# Substitutions in a nanobody against molybdopterin-guanine dinucleotide biosynthesis protein A

The target is bacterial molybdopterin-guanine dinucleotide biosynthesis protein A.

Target sequence: MDRDVVDVTRTGEYRLRLKFQDGTVGELDFAGFLSFSGVFAPLKDPAEFAKVRVDPELGTVVWPNGADLDPYVLYSRVTGAPLPGQA

Starting nanobody, numbered sequentially along the chain: QVQLQESGGGLVQAGGSLRLSCAASGNISSIYAAGWYRQAPGKERELVAGITRYGRTKYADSVKGRFTISRDNAKNTVYLQMNSLKPEDTAVYYCAVNDNYLAMFSGEFDYWGQGTQVTVSS

Here is the predicted structure of the unmutated complex.
């Protein structure tokens, strides 16, 4: 619930605009953010990356292959805020 | 190297409760997600519940409302409270963890416990 992603819009080949439940909005270029390995490997294809959606139950972005991203990580990248409890 | 030790399994009558524990040791500072899986004879192993470092949880539909996953990061321990147990919950339960900070529940689990038997009699 805290840091839920509530909206996603594609703004470039690997760029997404994210809106969080607290009203924060930001864009990320996922080409520089994701390594495109493991579950993320198919997303290197821009057509597959474009299929992103918000899953309201999980409170984050998901892709059809089941790939998901931690909303705390996304929020940290958008805002520069540190992750909770990270050393 | 992360080592996982499950405990709390056993025999219980239908309608009863059990609490599973999974104590992690070794190089544990990198644990991000933890989960409980189960495997019944002749069935594929399934995710029962998962929890992230930041408290997000996910449950299999068959256990929602009956099972609760939790974690104590100070003790590096993950718990599964199992209430209203049914014979269909009989399985070996495995604890698993990963260190994948990017994925929430879609990351592979790199470290697994040896499992603990849960048997629910009717």
């Amino acid at each position: 619930m805290d840091r839920d992603v509530v909206d996603v819009t594609r703004t470039g080949e690997y760029r997404l605009r994210l809106k969080f439940q607290d009203g924060t909005v930001g864009e990320l270029d996922f080409a520089g953010f994701l390594s495109f390995s493991g579950v993320f490997a198919p997303l290197k294809d821009p057509a597959e990356f474009a299929k992103v959606r918000v899953d309201p139950e999980l409170g984050t972005v998901v892709w059809p292959n089941g790939a998901d991203l931690d909303p705390y990580v996304l929020y940290s990248r958008v805002t520069g805020a540190p992750l909770p409890g990270q050393a | 190297q992360v080592q996982l030790q499950e405990s709390g399994g056993g025999l219980v009558q239908a309608g009863g409760s059990l609490r599973l524990s999974c104590a992690a040791s070794g190089n544990i500072s990198s644990i991000y997600a933890a989960g409980w899986y189960r495997q019944a004879p002749g069935k594929e192993r399934e995710l029962v519940a998962g929890i992230t470092r930041y408290g997000r949880t996910k449950y299999a539909d068959s256990v929602k409302g009956r099972f609760t996953i939790s974690r104590d990061n100070a003790k590096n321990t993950v718990y599964l409270q199992m209430n209203s147990l049914k014979p269909e919950d009989t399985a070996v339960y495995y604890c698993a963890v990963n260190d994948n900070y990017l994925a929430m529940f879609s990351g592979e689990f790199d470290y697994w416990g040896q499992g603990t038997q849960v048997t629910v009699s009717s």

Every structure and binding outcome here comes from computation rather than experiment.

## Y54L

For target binding, is Y54L an upgrade or a downgrade?

Prediction: A downgrade. In the binder's CDR2, Y54 rests against target D70, Y72, L83 and P84. Leucine keeps only Y72 and P84, suggesting that a broad aromatic ring covers this patch better. The starting design remains the parent sequence.

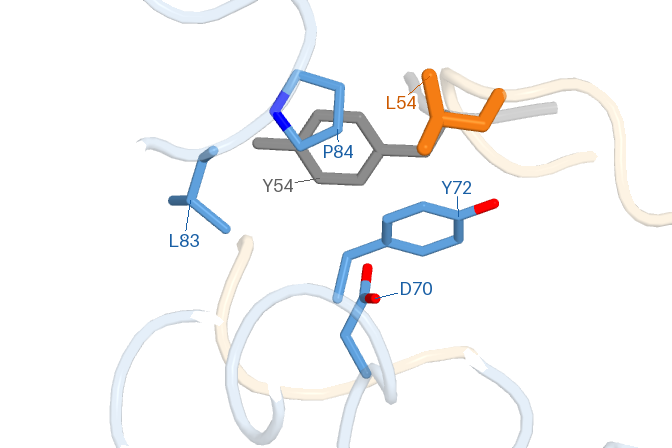
Y54L beside target D70, Y72, L83 and P84, with the old side chain gray, the new one orange and target residues blue. In every panel, a dashed line is a polar contact in that particular model; the text counts only contacts that most of the models share.

## Y32H, R56K and A103T

How does this candidate's affinity compare with that of the parent sequence?

Prediction: It outperforms the parent. In CDR1, H32 keeps the hydrogen bond to target D70, though not the tyrosine's packing. In CDR2, K56 preserves the salt bridge to target D4 but gives up arginine's contacts with M1, D2 and L58. In CDR3, T103 touches target F40 as alanine did.

Nearby, binder M104 gains target T60, while binder L102 loses F40. These contacts do not clearly explain the gain, and no substitution can take sole credit. All three are carried forward.

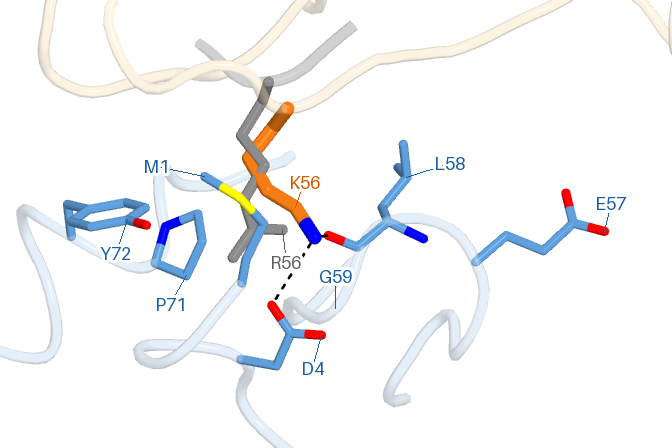
R56K with target M1, D4, E57 and L58 among the surrounding residues.

## H32R, T103Y and S106K

Are these substitutions likely to strengthen binding?

Prediction: No, they probably weaken it greatly. The candidate has no reliable binding pose. In the parent sequence, H32 bonds to target D70, T103 meets F40, and S106 in CDR3 hydrogen-bonds to both the backbone and side chain of D68. Each replacement is larger, so crowding is plausible, but its source is unresolved.

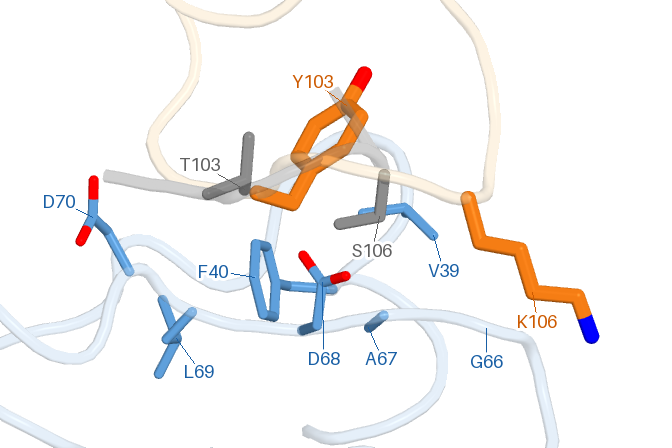
S106K and T103Y near target F40, A67, D68 and D70.

## Y54H, L102V and S106G

What do these substitutions do to binding?

Prediction: They impair it. Binder H54 keeps target Y72 and P84 but loses D70. In CDR3, V102 retains the backbone hydrogen bond to target D70, yet no longer packs against the hydrophobic F33, L34 and L69. G106 loses target A67 and the bonds that serine's hydroxyl makes to D68. Any of these losses could contribute.

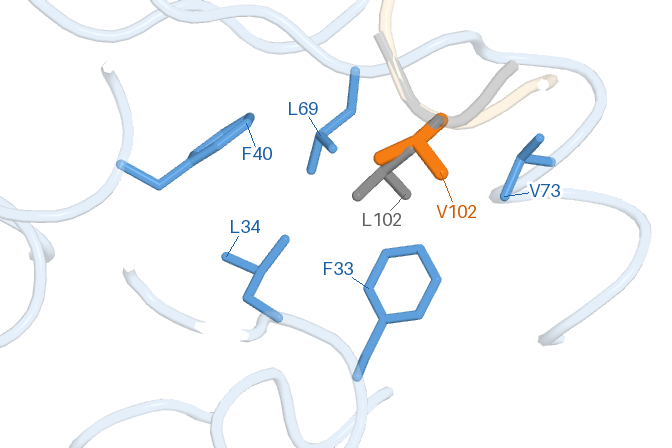
L102V facing target F33, L34, F40, L69 and V73.

## Y101G

Does Y101G help or harm binding?

Prediction: It harms it. Y101 in the binder's CDR3 only grazes target D70 and V73, and glycine still brushes V73. So small a contact change explains little. Glycine may instead loosen the loop just ahead of the residues that grip the target.

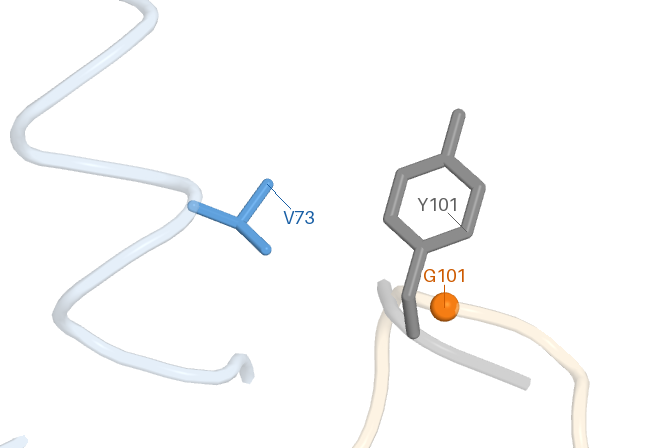
Y101G beside target V73.

## Y54N, L102F and S106T

Is this candidate an upgrade or a downgrade for binding?

Prediction: A downgrade. Binder N54 trades its packing on target D70, Y72 and P84 for a hydrogen bond to D2. F102 keeps leucine's contacts and adds target F40, while T106 packs against target D68 but loses the hydroxyl's bond to its backbone.

Binder Y101 gains target L83 and P84, and framework K64 loses its salt bridge to target E57. The lost bonds and packing may outweigh the additions, so phenylalanine itself cannot be judged.

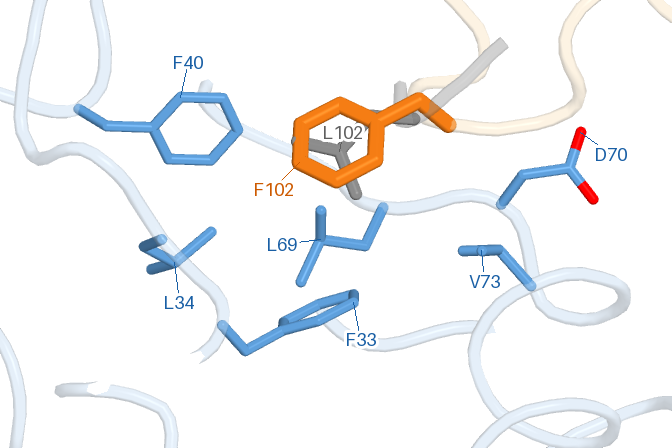
L102F among target F33, L34, F40, L69, D70 and V73.

## Y101R

How does the affinity of the Y101R candidate compare with the parent's?

Prediction: It matches the parent closely. Like tyrosine, arginine only skims target D70 and V73, adding a faint touch on Q86 but no salt bridge. The aromatic ring appears dispensable here. The parent sequence stays as it is.

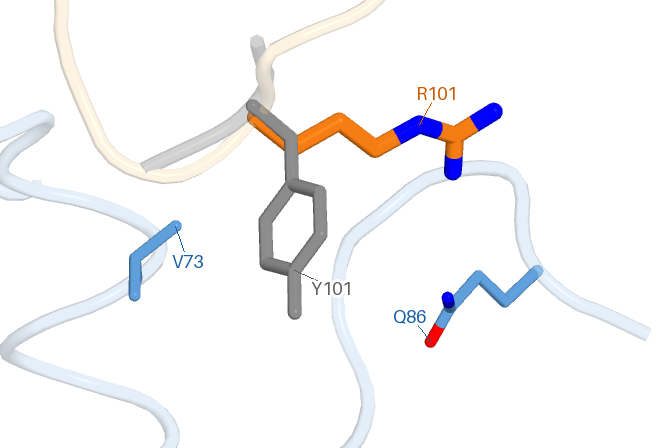
Y101R near target V73 and Q86.

## M104Y, F105N and S106K

Is this CDR3 combination likely to strengthen binding?

Prediction: No, it probably weakens it severely. No dependable complex emerges. In the parent sequence, M104 lies against target L58, T60, D70 and P71, F105 leans on L58, and all three binder residues bond to D68 through their backbones. Replacing them together may disturb both the packing and the loop shape those bonds require.

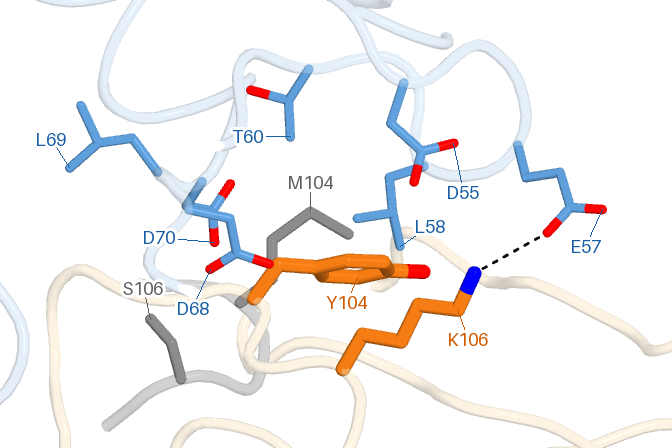
M104Y and S106K near target L58, T60, D68 and D70.

## Y101N, L102Y and F105Y

What effect do these substitutions have on binding?

Prediction: They impair it greatly. The candidate's placement is too uncertain to assign contacts. Binder Y101 contributes little directly in the parent, but L102 meets target F33, L34 and L69, and F105 meets L58. Tyrosine's extra bulk and hydroxyl may suit these nonpolar surfaces poorly, although no substitution is isolated.

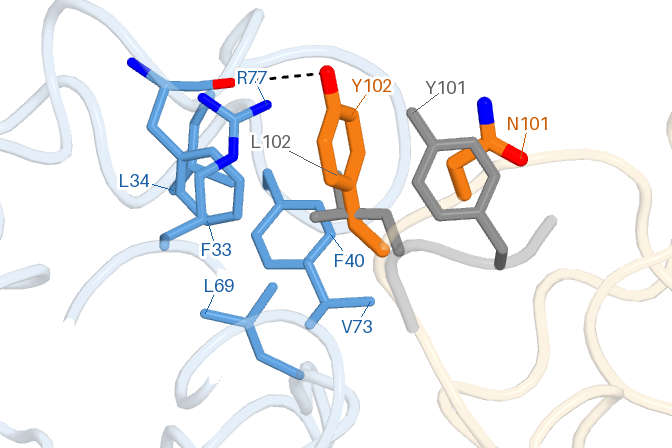
L102Y and Y101N near target F33, L34, F40, L69 and V73.

## T103S

Does T103S help binding or harm it?

Prediction: It harms it. Binder T103 packs against target F40, whereas serine makes only glancing contact with F40, D68, L69 and D70. Neighboring binder L102 also loses target L69. Serine keeps the hydroxyl but lacks the methyl group, so that small nonpolar surface probably helps seat the loop.

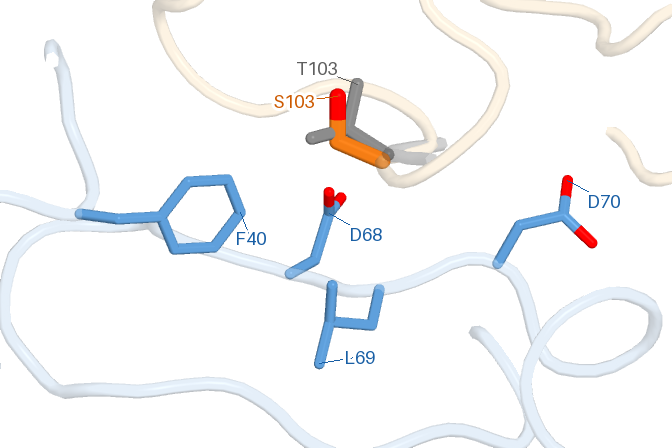
T103S beside target F40, D68, L69 and D70.

## S106I

As a binder, is the S106I candidate an upgrade or a downgrade?

Prediction: A large downgrade. This substitution alone leaves no trustworthy pose. Binder S106 normally tucks against target A67 and hydrogen-bonds to D68. Isoleucine removes the hydroxyl and brings a branched hydrocarbon toward an acidic residue, suggesting that the site needs something small and polar.

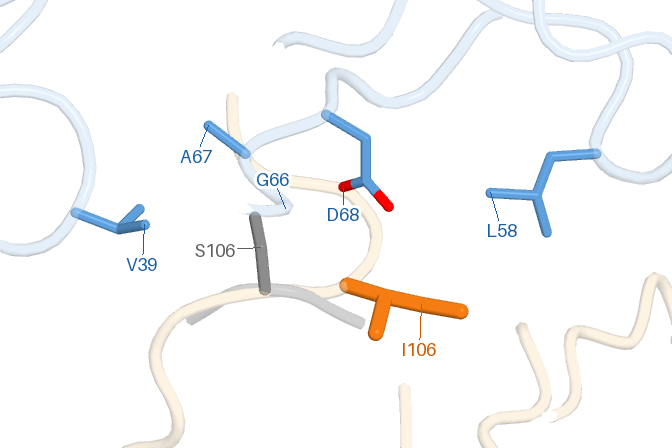
S106I near target V39, L58, G66, A67 and D68.

## L102Y, F105R and S106H

How does this candidate measure up to the parent sequence in affinity?

Prediction: It falls far short. Its binding position cannot be established. The substitutions put a polar-tipped ring where binder L102 meets target F33, L34 and L69, a charge where F105 meets L58, and a ring where S106 bonds to D68. Each is a plausible mismatch, but their effects cannot be separated.

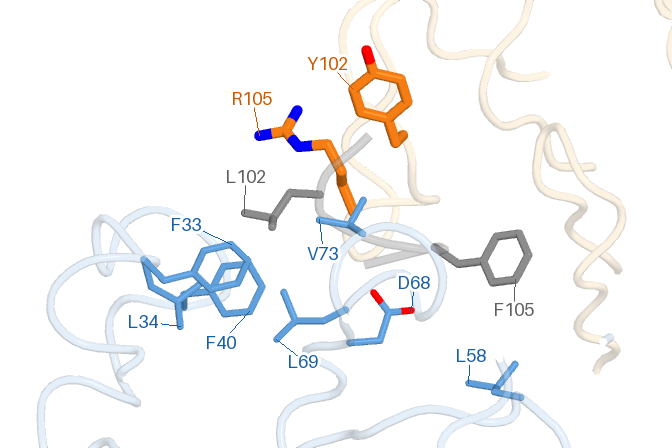
L102Y and F105R, overlaid on the parent's pose, near target F33, L34, L58, D68 and L69.

## A33T

Is A33T likely to strengthen binding?

Prediction: Yes, likely. Neither alanine nor threonine at this CDR1 position makes lasting contact with the target, so direct contacts do not explain the gain. The larger, branched side chain may support the binder's own loops. A33T joins the parent sequence.

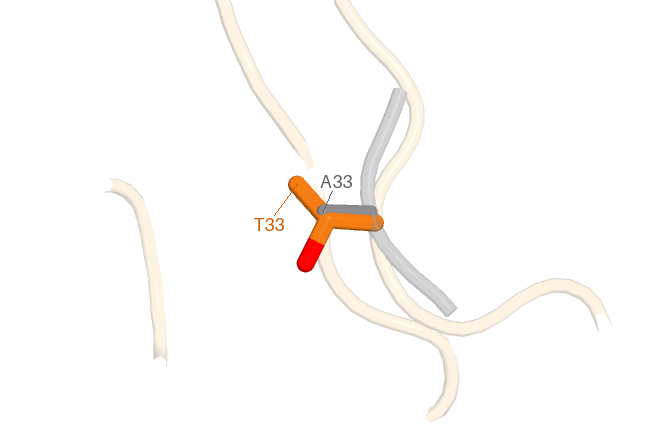
A33T, with no target residue close enough to be drawn.

## Y54H, L102R and S106F

What happens to binding with these substitutions?

Prediction: It is severely impaired. The binder shifts on the target. H54 retains only target Y72. R102 loses the hydrophobic cluster of target F33, L34, F40 and L69, along with the backbone bond to D70. F106 leaves target V39 and A67 for L58 and holds D68 only through its backbone.

Binder M104 also loses its bond to target D68. New packing by binder Y101 and T103 apparently cannot make up for the displaced anchors.

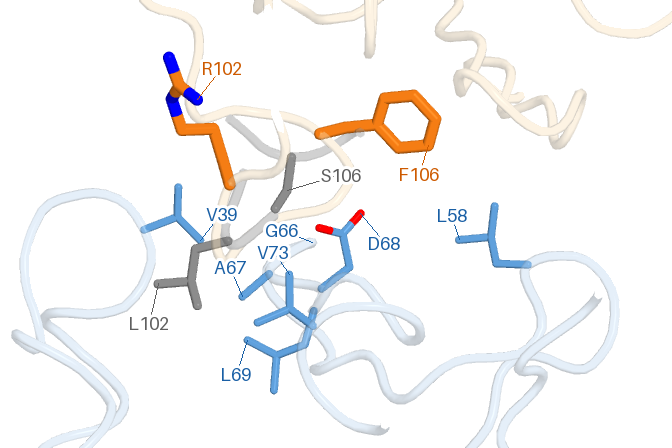
L102R and S106F near target V39, L58, A67, D68, L69 and V73.

## N98K, D99L and Y101P

Do these CDR3 substitutions help or harm binding?

Prediction: They help. Binder positions 98 and 99 make no persistent target contact before or after, and P101 grazes target D70 and V73 as tyrosine does. Elsewhere, binder T103 gains packing on target D68, and Y54 exchanges its D70 contact for a hydrogen bond to the backbone of P84.

Proline may stiffen the loop, and the added net positive charge may suit the acidic target, but neither idea is tested alone. All three enter the parent sequence.

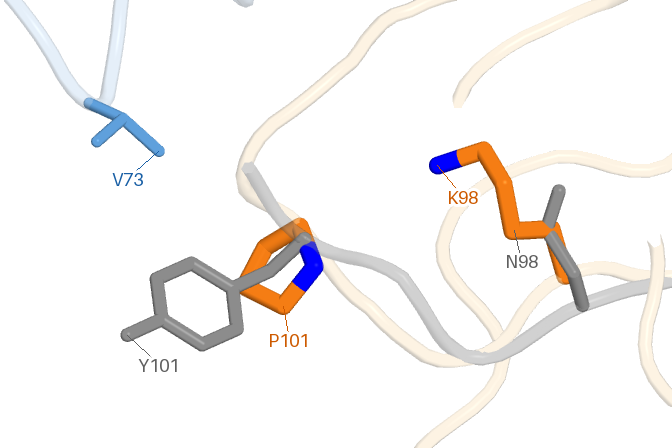
Y101P and N98K, with target V73.

## Y54R, L102W and G107F

Does this combination amount to a binding upgrade or downgrade?

Prediction: A large downgrade. Binder R54 keeps target Y72 but loses both packing and hydrogen bonding with P84. W102 retains target F33 and the D70 backbone bond, but exchanges L34 and L69 for V73 and R77. In CDR3, F107 loses glycine's light touch on target V39.

Binder S106 also loses its bond to the target's D68 side chain, and binder K58 leaves target L58. The added bulk may pull the loops out of position.

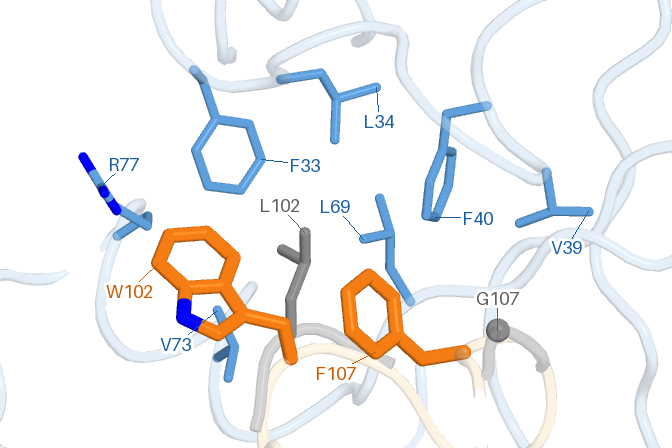
L102W and G107F near target F33, L34, V39, L69, V73 and R77.

## S29R, L102I and G107A

Where does this candidate's affinity stand relative to the parent sequence?

Prediction: It falls short. Binder position 29 in CDR1 has no stable target contact either way. I102 keeps target F33 and the D70 backbone bond but loses L34 and L69, while A107 no longer brushes V39. Binder Y54 loses its bond to target P84, and T103 its packing on D68. Isoleucine's branching may fit less well than leucine's, though the other substitutions could contribute.

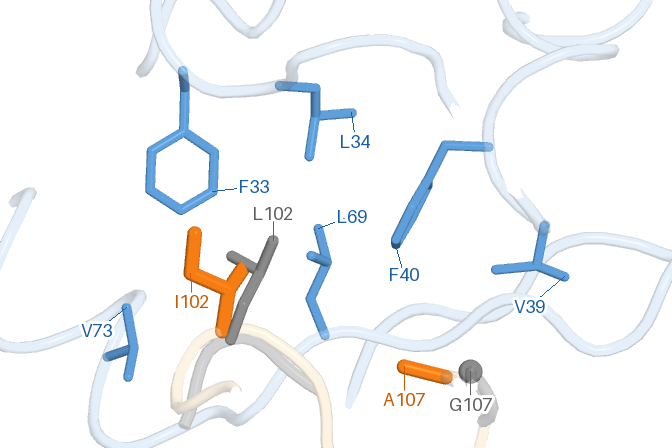
L102I and G107A near target F33, L34, V39, F40, L69 and V73.

## S30I

Is S30I likely to strengthen binding?

Prediction: No, it is probably neutral. Neither side chain at this CDR1 position engages the target consistently, so the added hydrophobic surface appears to have no partner. S30I is not carried forward.

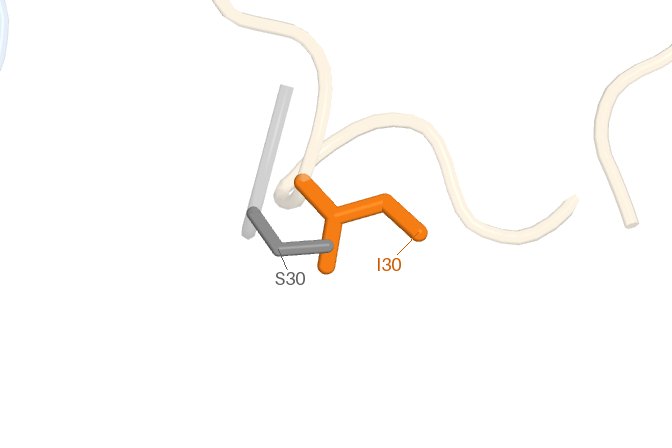
S30I, with no target residue near enough to be shown.

## The resulting nanobody

The best design carries Y32H, A33T, R56K, N98K, D99L, Y101P and A103T. It is predicted to bind far better than the starting nanobody, with a confidently modelled interface.

Final sequence: QVQLQESGGGLVQAGGSLRLSCAASGNISSIHTAGWYRQAPGKERELVAGITRYGKTKYADSVKGRFTISRDNAKNTVYLQMNSLKPEDTAVYYCAVKLNPLTMFSGEFDYWGQGTQVTVSS

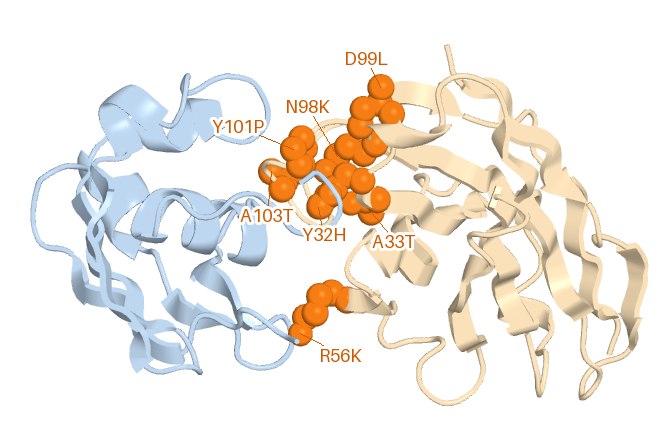
The whole final complex, with the target pale blue, the binder pale orange and side chains that differ from the start as orange spheres.

## What this target wants from a binder

The predictions favor an interface centered on binder residues 102–106, whose backbone hydrogen-bonds to target D68 and D70. Leucine at 102 reaches target F33, L34 and L69, and threonine at 103 supplies packing against F40. Methionine at 104 covers target T60, D70 and P71, while phenylalanine at 105 meets L58. Position 106 favors serine, with its small size and a hydroxyl for target D68.

Around this core, the models favor binder Y54 against target Y72 and P84, and retain H32 bonded to target D70. Binder K56 and K64 pair with target D4 and E57, and binder K58 rests on target L58. Away from close contact, T33 improves predicted binding, as do K98, L99 and P101 as a group.

The predictions argue against isoleucine at binder position 106, serine at 103, glycine at 101 and leucine at 54. Candidates that replace L102, F105 or G107, or put other residues at 54 or 106, also fare worse, but those changes appear only in combinations, so their individual costs remain uncertain.